Substitutions in a minibinder against a Maricaulis DNA lyase

The target was the DNA-(apurinic or apyrimidinic site) lyase from Maricaulis, or possibly one domain of it.

Target sequence: MIGLGPEPNSNAFSAAYLDEALAGRKTPIKSALLDQRIVAGLGNIYVCEALYRAGISPRRQAASIPGKRSARLAPEVRAVIDEAIASGGSTLKDFAAADGALGYFQHRFRAYGREGEPCLNPGCDSRIQRIVQSARSTFFCPTCQR

Starting binder: MDIEKLEDALDEYIYVLKEQRRANGSSERLNRLINQAMWLLATAGTGVYSREEIQERYDALDPEARRYLDEALQ

Backbone model:
Amino acid sequence: MIGLGPEPNSNAFSAAYLDEALAGRKTPIKSALLDQRIVAGLGNIYVCEALYRAGISPRRQAASIPGKRSARLAPEVRAVIDEAIASGGSTLKDFAAADGALGYFQHRFRAYGREGEPCLNPGCDSRIQRIVQSARSTFFCPTCQR
Amino acid sequence: MDIEKLEDALDEYIYVLKEQRRANGSSERLNRLINQAMWLLATAGTGVYSREEIQERYDALDPEARRYLDEALQ
């Protein structure tokens, strides 16, 4: 199988698509979203951010996502990518603006890179945790992401 | 350039740098290295930039970051 999945900001990417693509998959949802054959061009930062926003545990099996969870997840995946593109941080000017700034890009993320920092959801007393899944960092709130 | 391999290397590099900051304290240089690596990873992770555009940004990284990542990408 060599086909790429849809890009996360394309019309082909939807909750209905995820329902079909994730059915029966026993791997963690975190790993499934990083698989280019399921979603093309979705990097680790944005998988972490989308799962955080959708309240979905990165450990949860992909097969458990179809239904209500995919209905929450698909819009959040699109949103994190659309927001990243709208931010436009790809010029040498933007590169220089990041130079020397303490924690500049950490202020733009709610989960990624925030291990040990408070969860930003109102009323949550938990801190963001880091684990390793398939040799990549996963950042999540153990209380808010189920 | 293999973008998936670059993303793997950047994720590891950022973790290493943040562990150094946690252990040894913050500095302007360390923060710059972290911010540039995060920026490139965030840019690459959108999937909308060509390999050439990503390469240009890679070439603009601090030489220390380039040395580390060049080894990881071999």

All structures and binding outcomes here were predicted, with no experimental measurements behind them.

1. The first variant put tyrosine in place of Trp39 and leucine in place of Thr46 on binder helix 2, plus leucine in place of Ala60 on helix 3. On the target, Trp39 had touched Ser90, Phe95 and Phe105, Thr46 had touched Tyr46, and Ala60 had touched Phe95. With these substitutions, the binder was predicted to grip better, and this became the working design. Tyr39 kept both phenylalanines, Leu46 added the target's Ile81 and Ala84, and Leu60 added Leu92. Broader hydrophobic contact probably helped, though no single substitution could be credited.

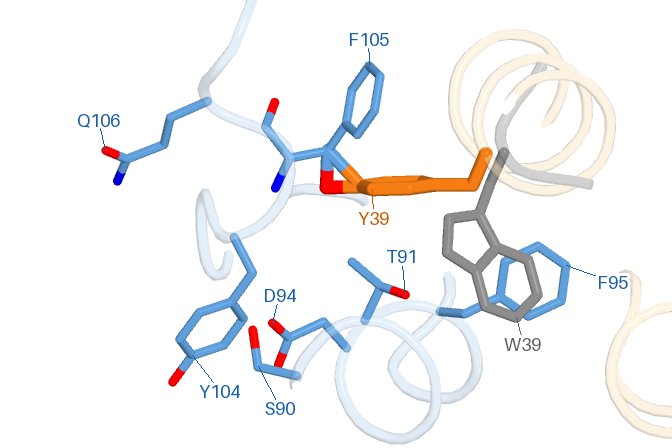
Tyrosine in place of Trp39 near target Ser90, Phe95 and Phe105, with the old side chain gray, the new one orange and target residues blue. Here and below, any dashes link polar atoms that lie close in one sampled model; the discussion ignores those that don't recur across predictions.

2. Next came phenylalanine in place of Glu28 (helix 2), valine in place of Leu46, and glutamate in place of Leu61 (a loop). Glu28 had no lasting contact, while the leucines lay against the target's Tyr46 patch and Phe95, respectively. The prediction was that the target would be held far more weakly. No reliable pose emerged, perhaps because one hydrophobic contact shrank while another became charged.

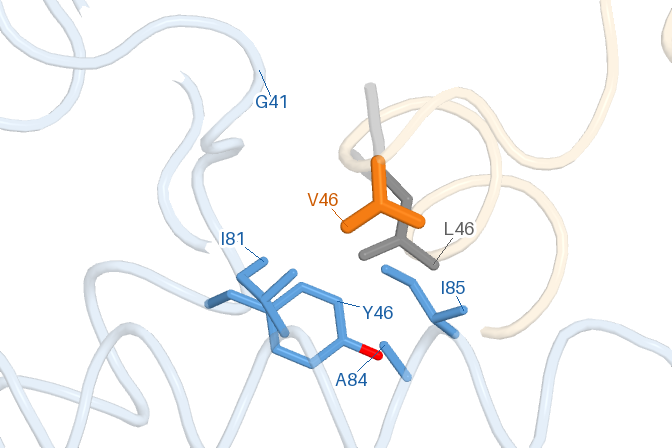
Valine in place of Leu46, with target Tyr46, Ile81 and Ala84.

3. This variant had aspartate in place of Tyr15 and histidine in place of Arg22 on helix 1, plus serine in place of loop residue Tyr49. On the target, these had respectively touched Arg130, formed a salt bridge with Glu115, and grazed Gly88 and Gly89. The complex was predicted to form far less readily. Asp15 paired with Arg130 and binder Lys18 with Glu115, but His22 and Ser49 made no lasting contact. The new salt bridges apparently could not offset the losses.

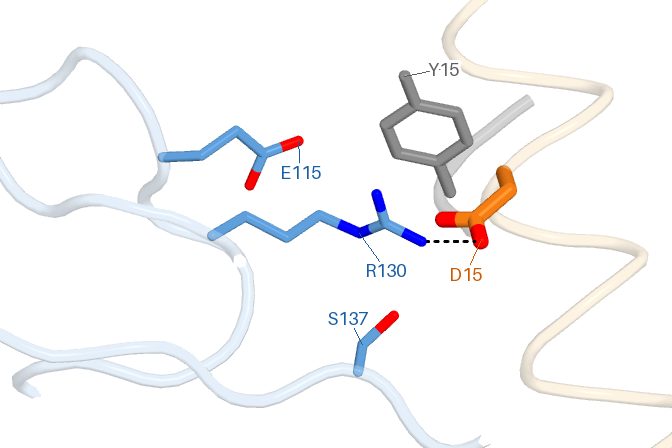
Aspartate in place of Tyr15, with target Glu115, Arg130 and Ser137.

4. Alanine went in place of Arg32 and phenylalanine in place of Gln36 on helix 2, with isoleucine in place of Arg57 on helix 3. Arg32 had touched the target's Asp99, Gln36 its Phe95, and Arg57 its Leu92 and Phe95. The binder's predicted hold loosened. Phe36 still met Phe95, but Ala32 lost its contact, Ile57 kept only Leu92, and binder Gly47 lost a backbone hydrogen bond to target Gly41. Any of these losses could have contributed.

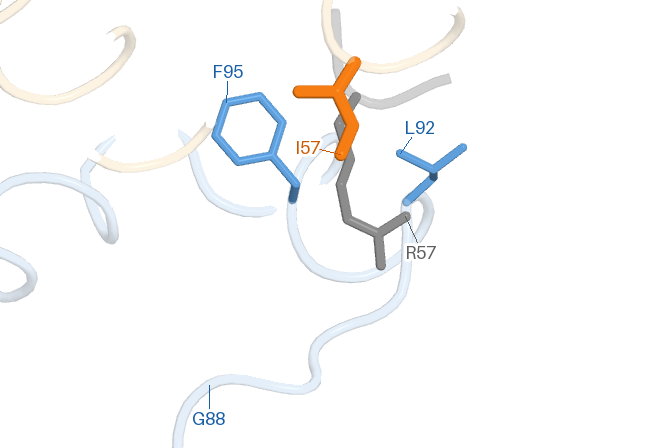
Isoleucine in place of Arg57, with target Gly88, Leu92 and Phe95.

5. Here lysine stood in place of Glu7 (helix 1), serine in place of Leu46, and arginine in place of Leu61. Glu7 had only brushed the target's Gly43 and Asn44, while the leucines covered its Tyr46 patch and Phe95. The modelled grip was far worse, and the pose was unresolved. As in variant 2, both leucines had gone, suggesting that at least one mattered.

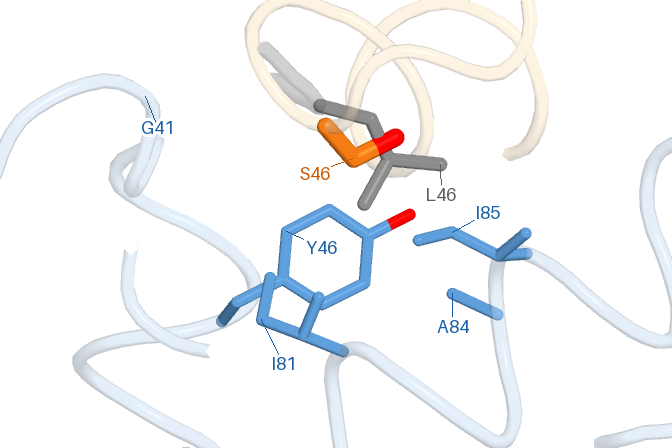
Serine in place of Leu46, overlaid on the working design's pose, with target Tyr46, Ile81 and Ala84.

6. The sole substitution was phenylalanine in place of Leu40, a helix 2 residue that just grazed the target's Phe95. The target was expected to be held far more weakly. Phe40 did settle against Phe95, so the contacts did not explain the result.

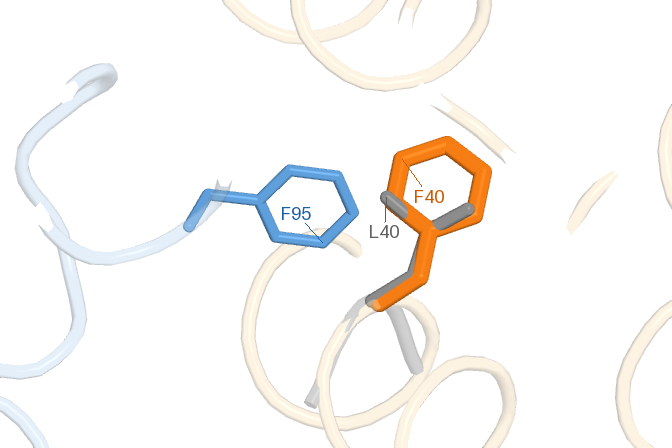
Phenylalanine in place of Leu40, with target Phe95.

7. Aspartate was tried in place of Glu28, which had no persistent target contact. The complex was predicted to form about as readily, and the working design stayed. Asp28 made no lasting contact either, so shortening the side chain while keeping its charge probably changed little.

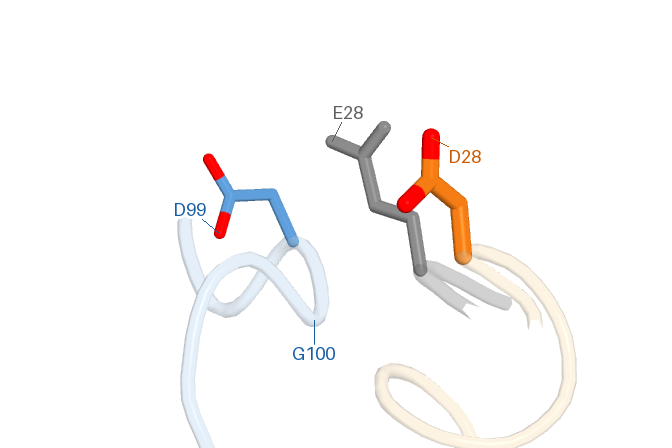
Aspartate in place of Glu28, with target Asp99 and Gly100.

8. Helix 2 received lysine in place of Met38, glutamine in place of Leu41, and methionine in place of Leu46. On the target, Met38 had touched Phe109 and Tyr112, Leu41 had touched Ile45 and Tyr112, and Leu46 had touched Tyr46, Ile81 and Ala84. The computed hold loosened. Lys38 disengaged, Gln41 kept only Ile45, and Met46 traded Ile81 for Ile85. Binder Asp11 and Tyr15 also lost contacts. Stripping the hydrophobic cover from Tyr112 was a plausible cause.

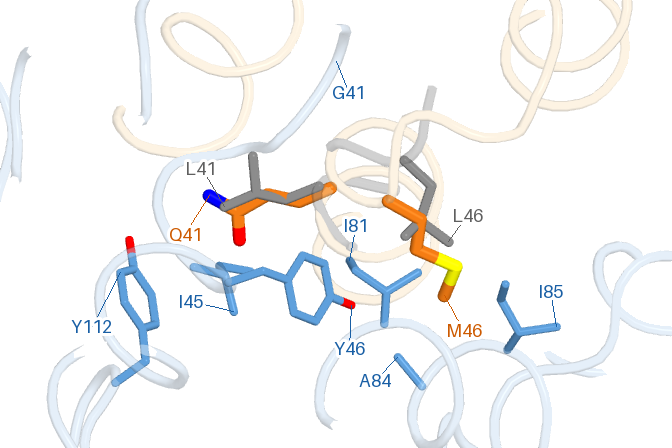
Methionine in place of Leu46 and glutamine in place of Leu41, with target Ile45, Tyr46, Ile85 and Tyr112.

9. This variant carried serine in place of Glu28, valine in place of Tyr39, and glycine in place of Leu61. Glu28 had no regular partner, Tyr39 met the target's Phe95 and Phe105, and Leu61 met Phe95. The binder was predicted to grip far worse. Ser28 remained free and Val39 kept both contacts, but Gly61 hardly reached Phe95, which binder Arg57 also left. Thinner coverage of that ring may have been responsible.

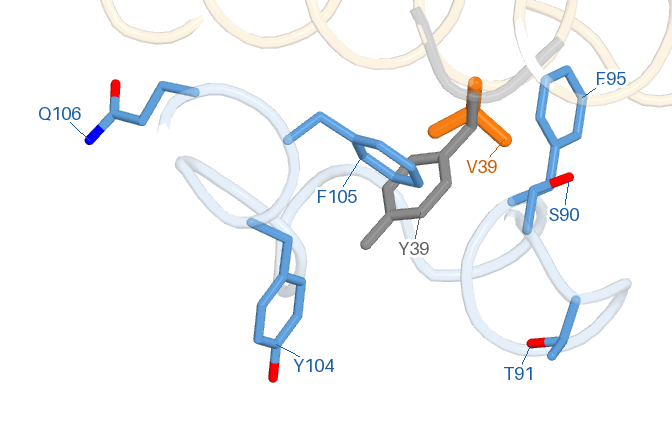
Valine in place of Tyr39, with target Phe95 and Phe105.

10. Histidine went in place of Arg22, phenylalanine in place of Gln36, and isoleucine in place of Ala42 (helix 2). Arg22 had paired with the target's Glu115, Gln36 had touched Phe95, and Ala42's backbone had hydrogen-bonded to Tyr46. The model had the target held far more weakly. His22 lost the salt bridge, while Phe36 kept its contact. Ile42 retained the hydrogen bond and reached Phe105 and Phe109, but binder Met38 lost Phe109 and Tyr39 lost Phe95. Crowding and the missing salt bridge were both possible causes.

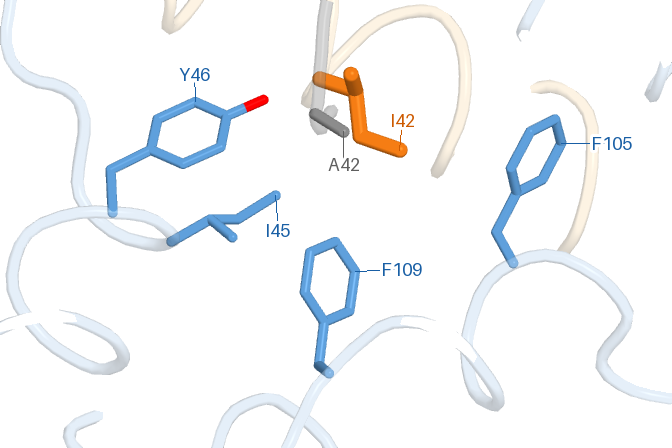
Isoleucine in place of Ala42, with target Tyr46, Phe105 and Phe109.

11. Isoleucine was placed on helix 1 in place of Asp11, which had hydrogen-bonded to the target's Tyr112 and to both the side chain and backbone of Ser137. The complex was expected to form far less readily, and no dependable pose was found. Isoleucine's side chain cannot accept hydrogen bonds, so it probably removed a polar anchor.

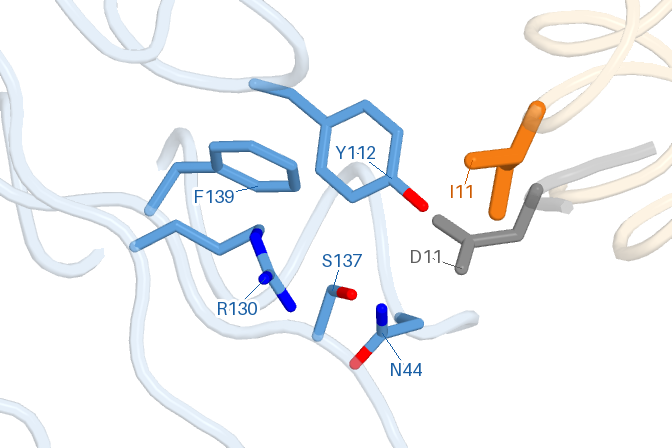
Isoleucine in place of Asp11, with target Asn44, Tyr112 and Ser137.

12. Serine went in place of Tyr39, which had rested against the target's Phe95 and Phe105. The predicted hold was essentially unchanged, and tyrosine was retained. Ser39 touched only Phe95. A large ring thus seemed dispensable here, making Gly61 the stronger suspect in variant 9.

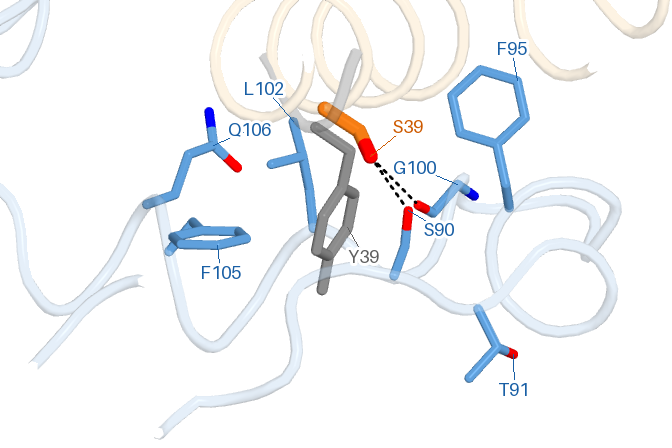
Serine in place of Tyr39, with target Phe95 and Phe105.

13. This variant combined serine in place of Ala42, proline in place of Leu46, and glutamine in place of Glu56 (helix 3). On the target, Ala42 had bonded to Tyr46, Leu46 had covered Tyr46, Ile81 and Ala84, and Glu56 had brushed Leu92. The computed grip was far worse. Ser42 and Gln56 gained packing, but Pro46 lost Ala84, and the bond from binder Gly47 to target Gly41 disappeared. Proline, lacking a backbone NH, may have distorted the end of helix 2.

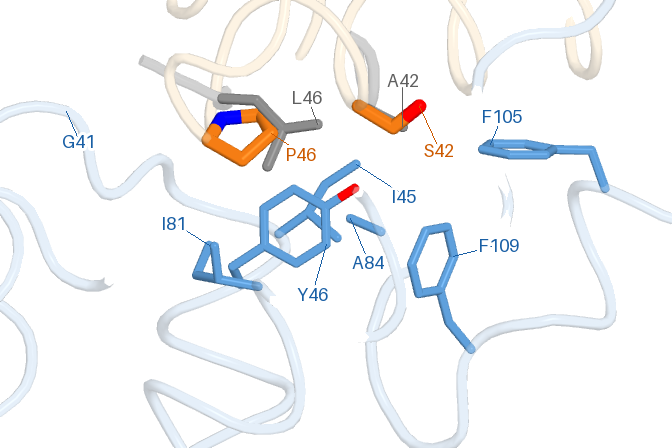
Proline in place of Leu46 and serine in place of Ala42, with target Gly41, Tyr46, Ile81 and Phe105.

14. Histidine was introduced in place of Tyr15, which had leaned against the target's Arg130. The target was predicted to be held more tightly, and this became the working design. His15 preserved the packing and added a hydrogen bond to Arg130. A neutral imidazole can accept a bond from arginine while lying against it, which likely explained the gain.

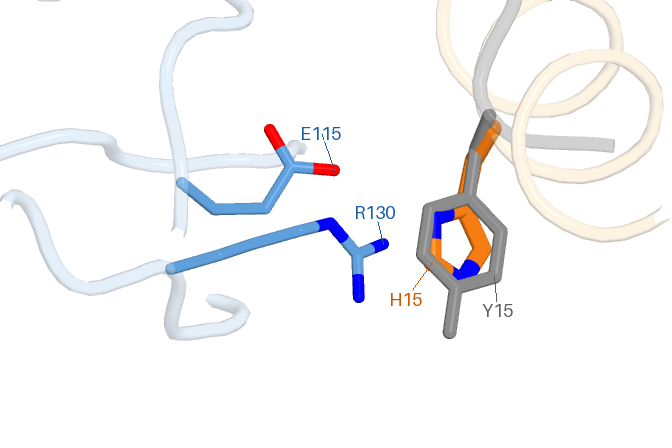
Histidine in place of Tyr15, with target Glu115 and Arg130.

15. Next came phenylalanine in place of Asp8 (helix 1), tyrosine in place of Leu41, and methionine in place of loop residue Leu73. Asp8 had formed a salt bridge with the target's Arg136, Leu41 had touched Ile45 and Tyr112, and Leu73 had no lasting contact. The modelled complex formed more readily, and all three were carried forward. Phe8 lay against Ala135 and Arg136, Tyr41 kept leucine's contacts and added a hydrogen bond to Asn44, and Met73 stayed clear. The two rings were the likelier contributors, though neither was tested alone.

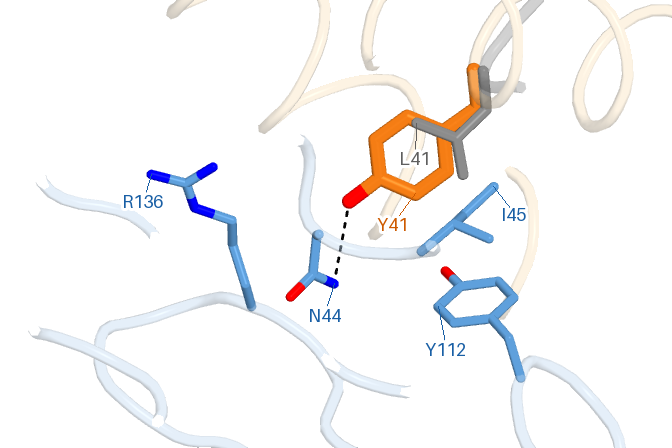
Tyrosine in place of Leu41, with target Asn44, Ile45 and Tyr112.

16. Isoleucine in place of Arg57 returned, this time alone. The arginine had touched the target's Leu92 and Phe95 and hydrogen-bonded to the Ser90 backbone. The predicted hold tightened, giving a new working design. Ile57 lost the bond but kept both hydrophobic contacts. Binder Arg21 and Ile34 also engaged target Gln106, while binder Asn31 left Gly100. A nonpolar side chain probably suited this patch. In variant 4, its companions or the different background may have masked the benefit.

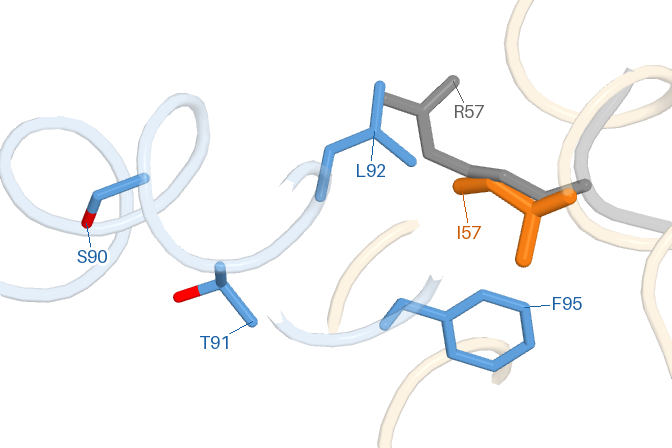
Isoleucine in place of Arg57, with target Ser90, Leu92 and Phe95.

17. Glutamate went in place of Leu46, which by then touched the target's Tyr46, Ala84 and Ile85. The binder was expected to grip far worse. Glu46 kept only Tyr46, and a new salt bridge from binder Glu7 to target Arg136 came with the loss of Arg22's bridge to Glu115. A carboxylate was probably costly to bury against this nonpolar surface.

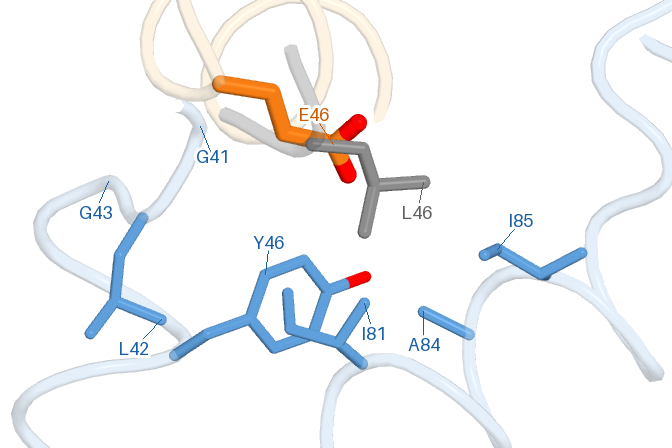
Glutamate in place of Leu46, with target Tyr46, Ala84 and Ile85.

18. Alanine was tested in place of Asn35 on helix 2, which had hydrogen-bonded to the target's Leu102, Gly103 and Gln106 backbones and the Gln106 side chain. The prediction had the target held more weakly. Ala35 merely touched Leu102, and binder Lys18, Arg21 and Arg22 each lost a contact. Asparagine's amide, which both donates and accepts hydrogen bonds, likely helped seat the binder.

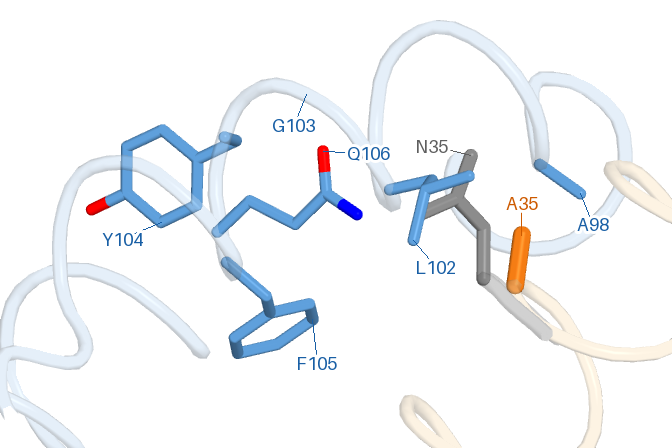
Alanine in place of Asn35, with target Leu102, Gly103 and Gln106.

19. This variant had lysine in place of Asp11, leucine in place of Ile34 (helix 2), and phenylalanine in place of Tyr41. On the target, Asp11 had bonded to Asn44, Tyr112 and Ser137, Ile34 had touched Gln106, and Tyr41 had bonded to Asn44 while touching Ile45 and Tyr112. The complex was predicted to form far less readily, with no trustworthy pose. Given variant 11, losing Asp11 was the leading suspect, although Tyr41's hydroxyl went too.

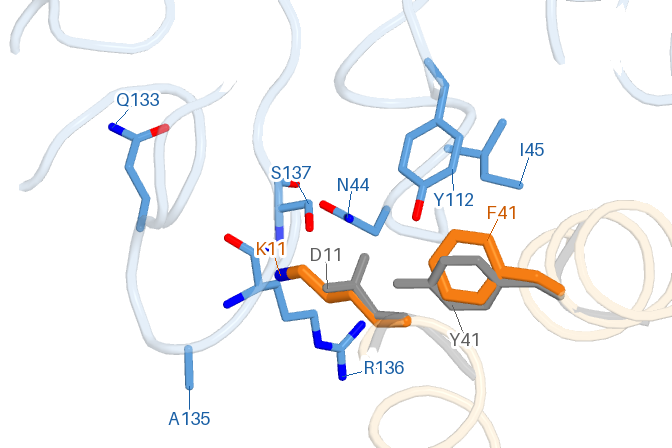
Lysine in place of Asp11 and phenylalanine in place of Tyr41, overlaid on the working design's pose, with target Asn44, Tyr112 and Ser137.

The best design was variant 16, which accumulated the substitutions from variants 1, 14, 15 and 16. It had a confidently modelled interface and was predicted to bind far better than the starting design.

Final binder: MDIEKLEFALDEYIHVLKEQRRANGSSERLNRLINQAMYLYATAGLGVYSREEIQEIYDLLDPEARRYLDEAMQ

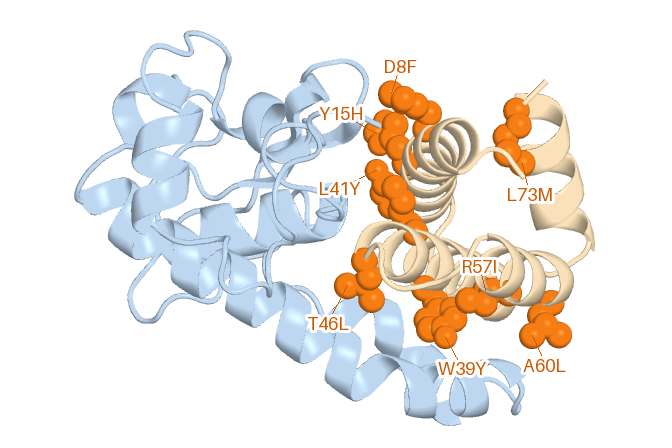
The final complex, with the target pale blue, the binder pale orange and side chains that differ from the start as orange spheres.

For polar contacts, the predictions favored binder Asp11 facing the target's Asn44, Tyr112 and Ser137, His15 facing Arg130, and Asn35 facing the backbone around Leu102 to Gln106. For hydrophobic contacts, they favored binder Leu46 against the target's Tyr46, Ala84 and Ile85, and Ile57 against Leu92 and Phe95.

Evidence from combined substitutions was less direct. It supported binder Leu60 and Leu61 on target Phe95, Met38 and Tyr41 around Tyr112, Phe8 against Arg136, Arg22 paired with Glu115, and a small alanine at binder position 42. Position 39 tolerated serine, and position 28 tolerated aspartate.

The predictions argued against removing the hydrogen-bonding groups at binder positions 11 and 35, putting a negative charge at 46, or enlarging Leu40 to phenylalanine. Every variant that replaced Leu61 also fared far worse in the models, though always alongside other substitutions.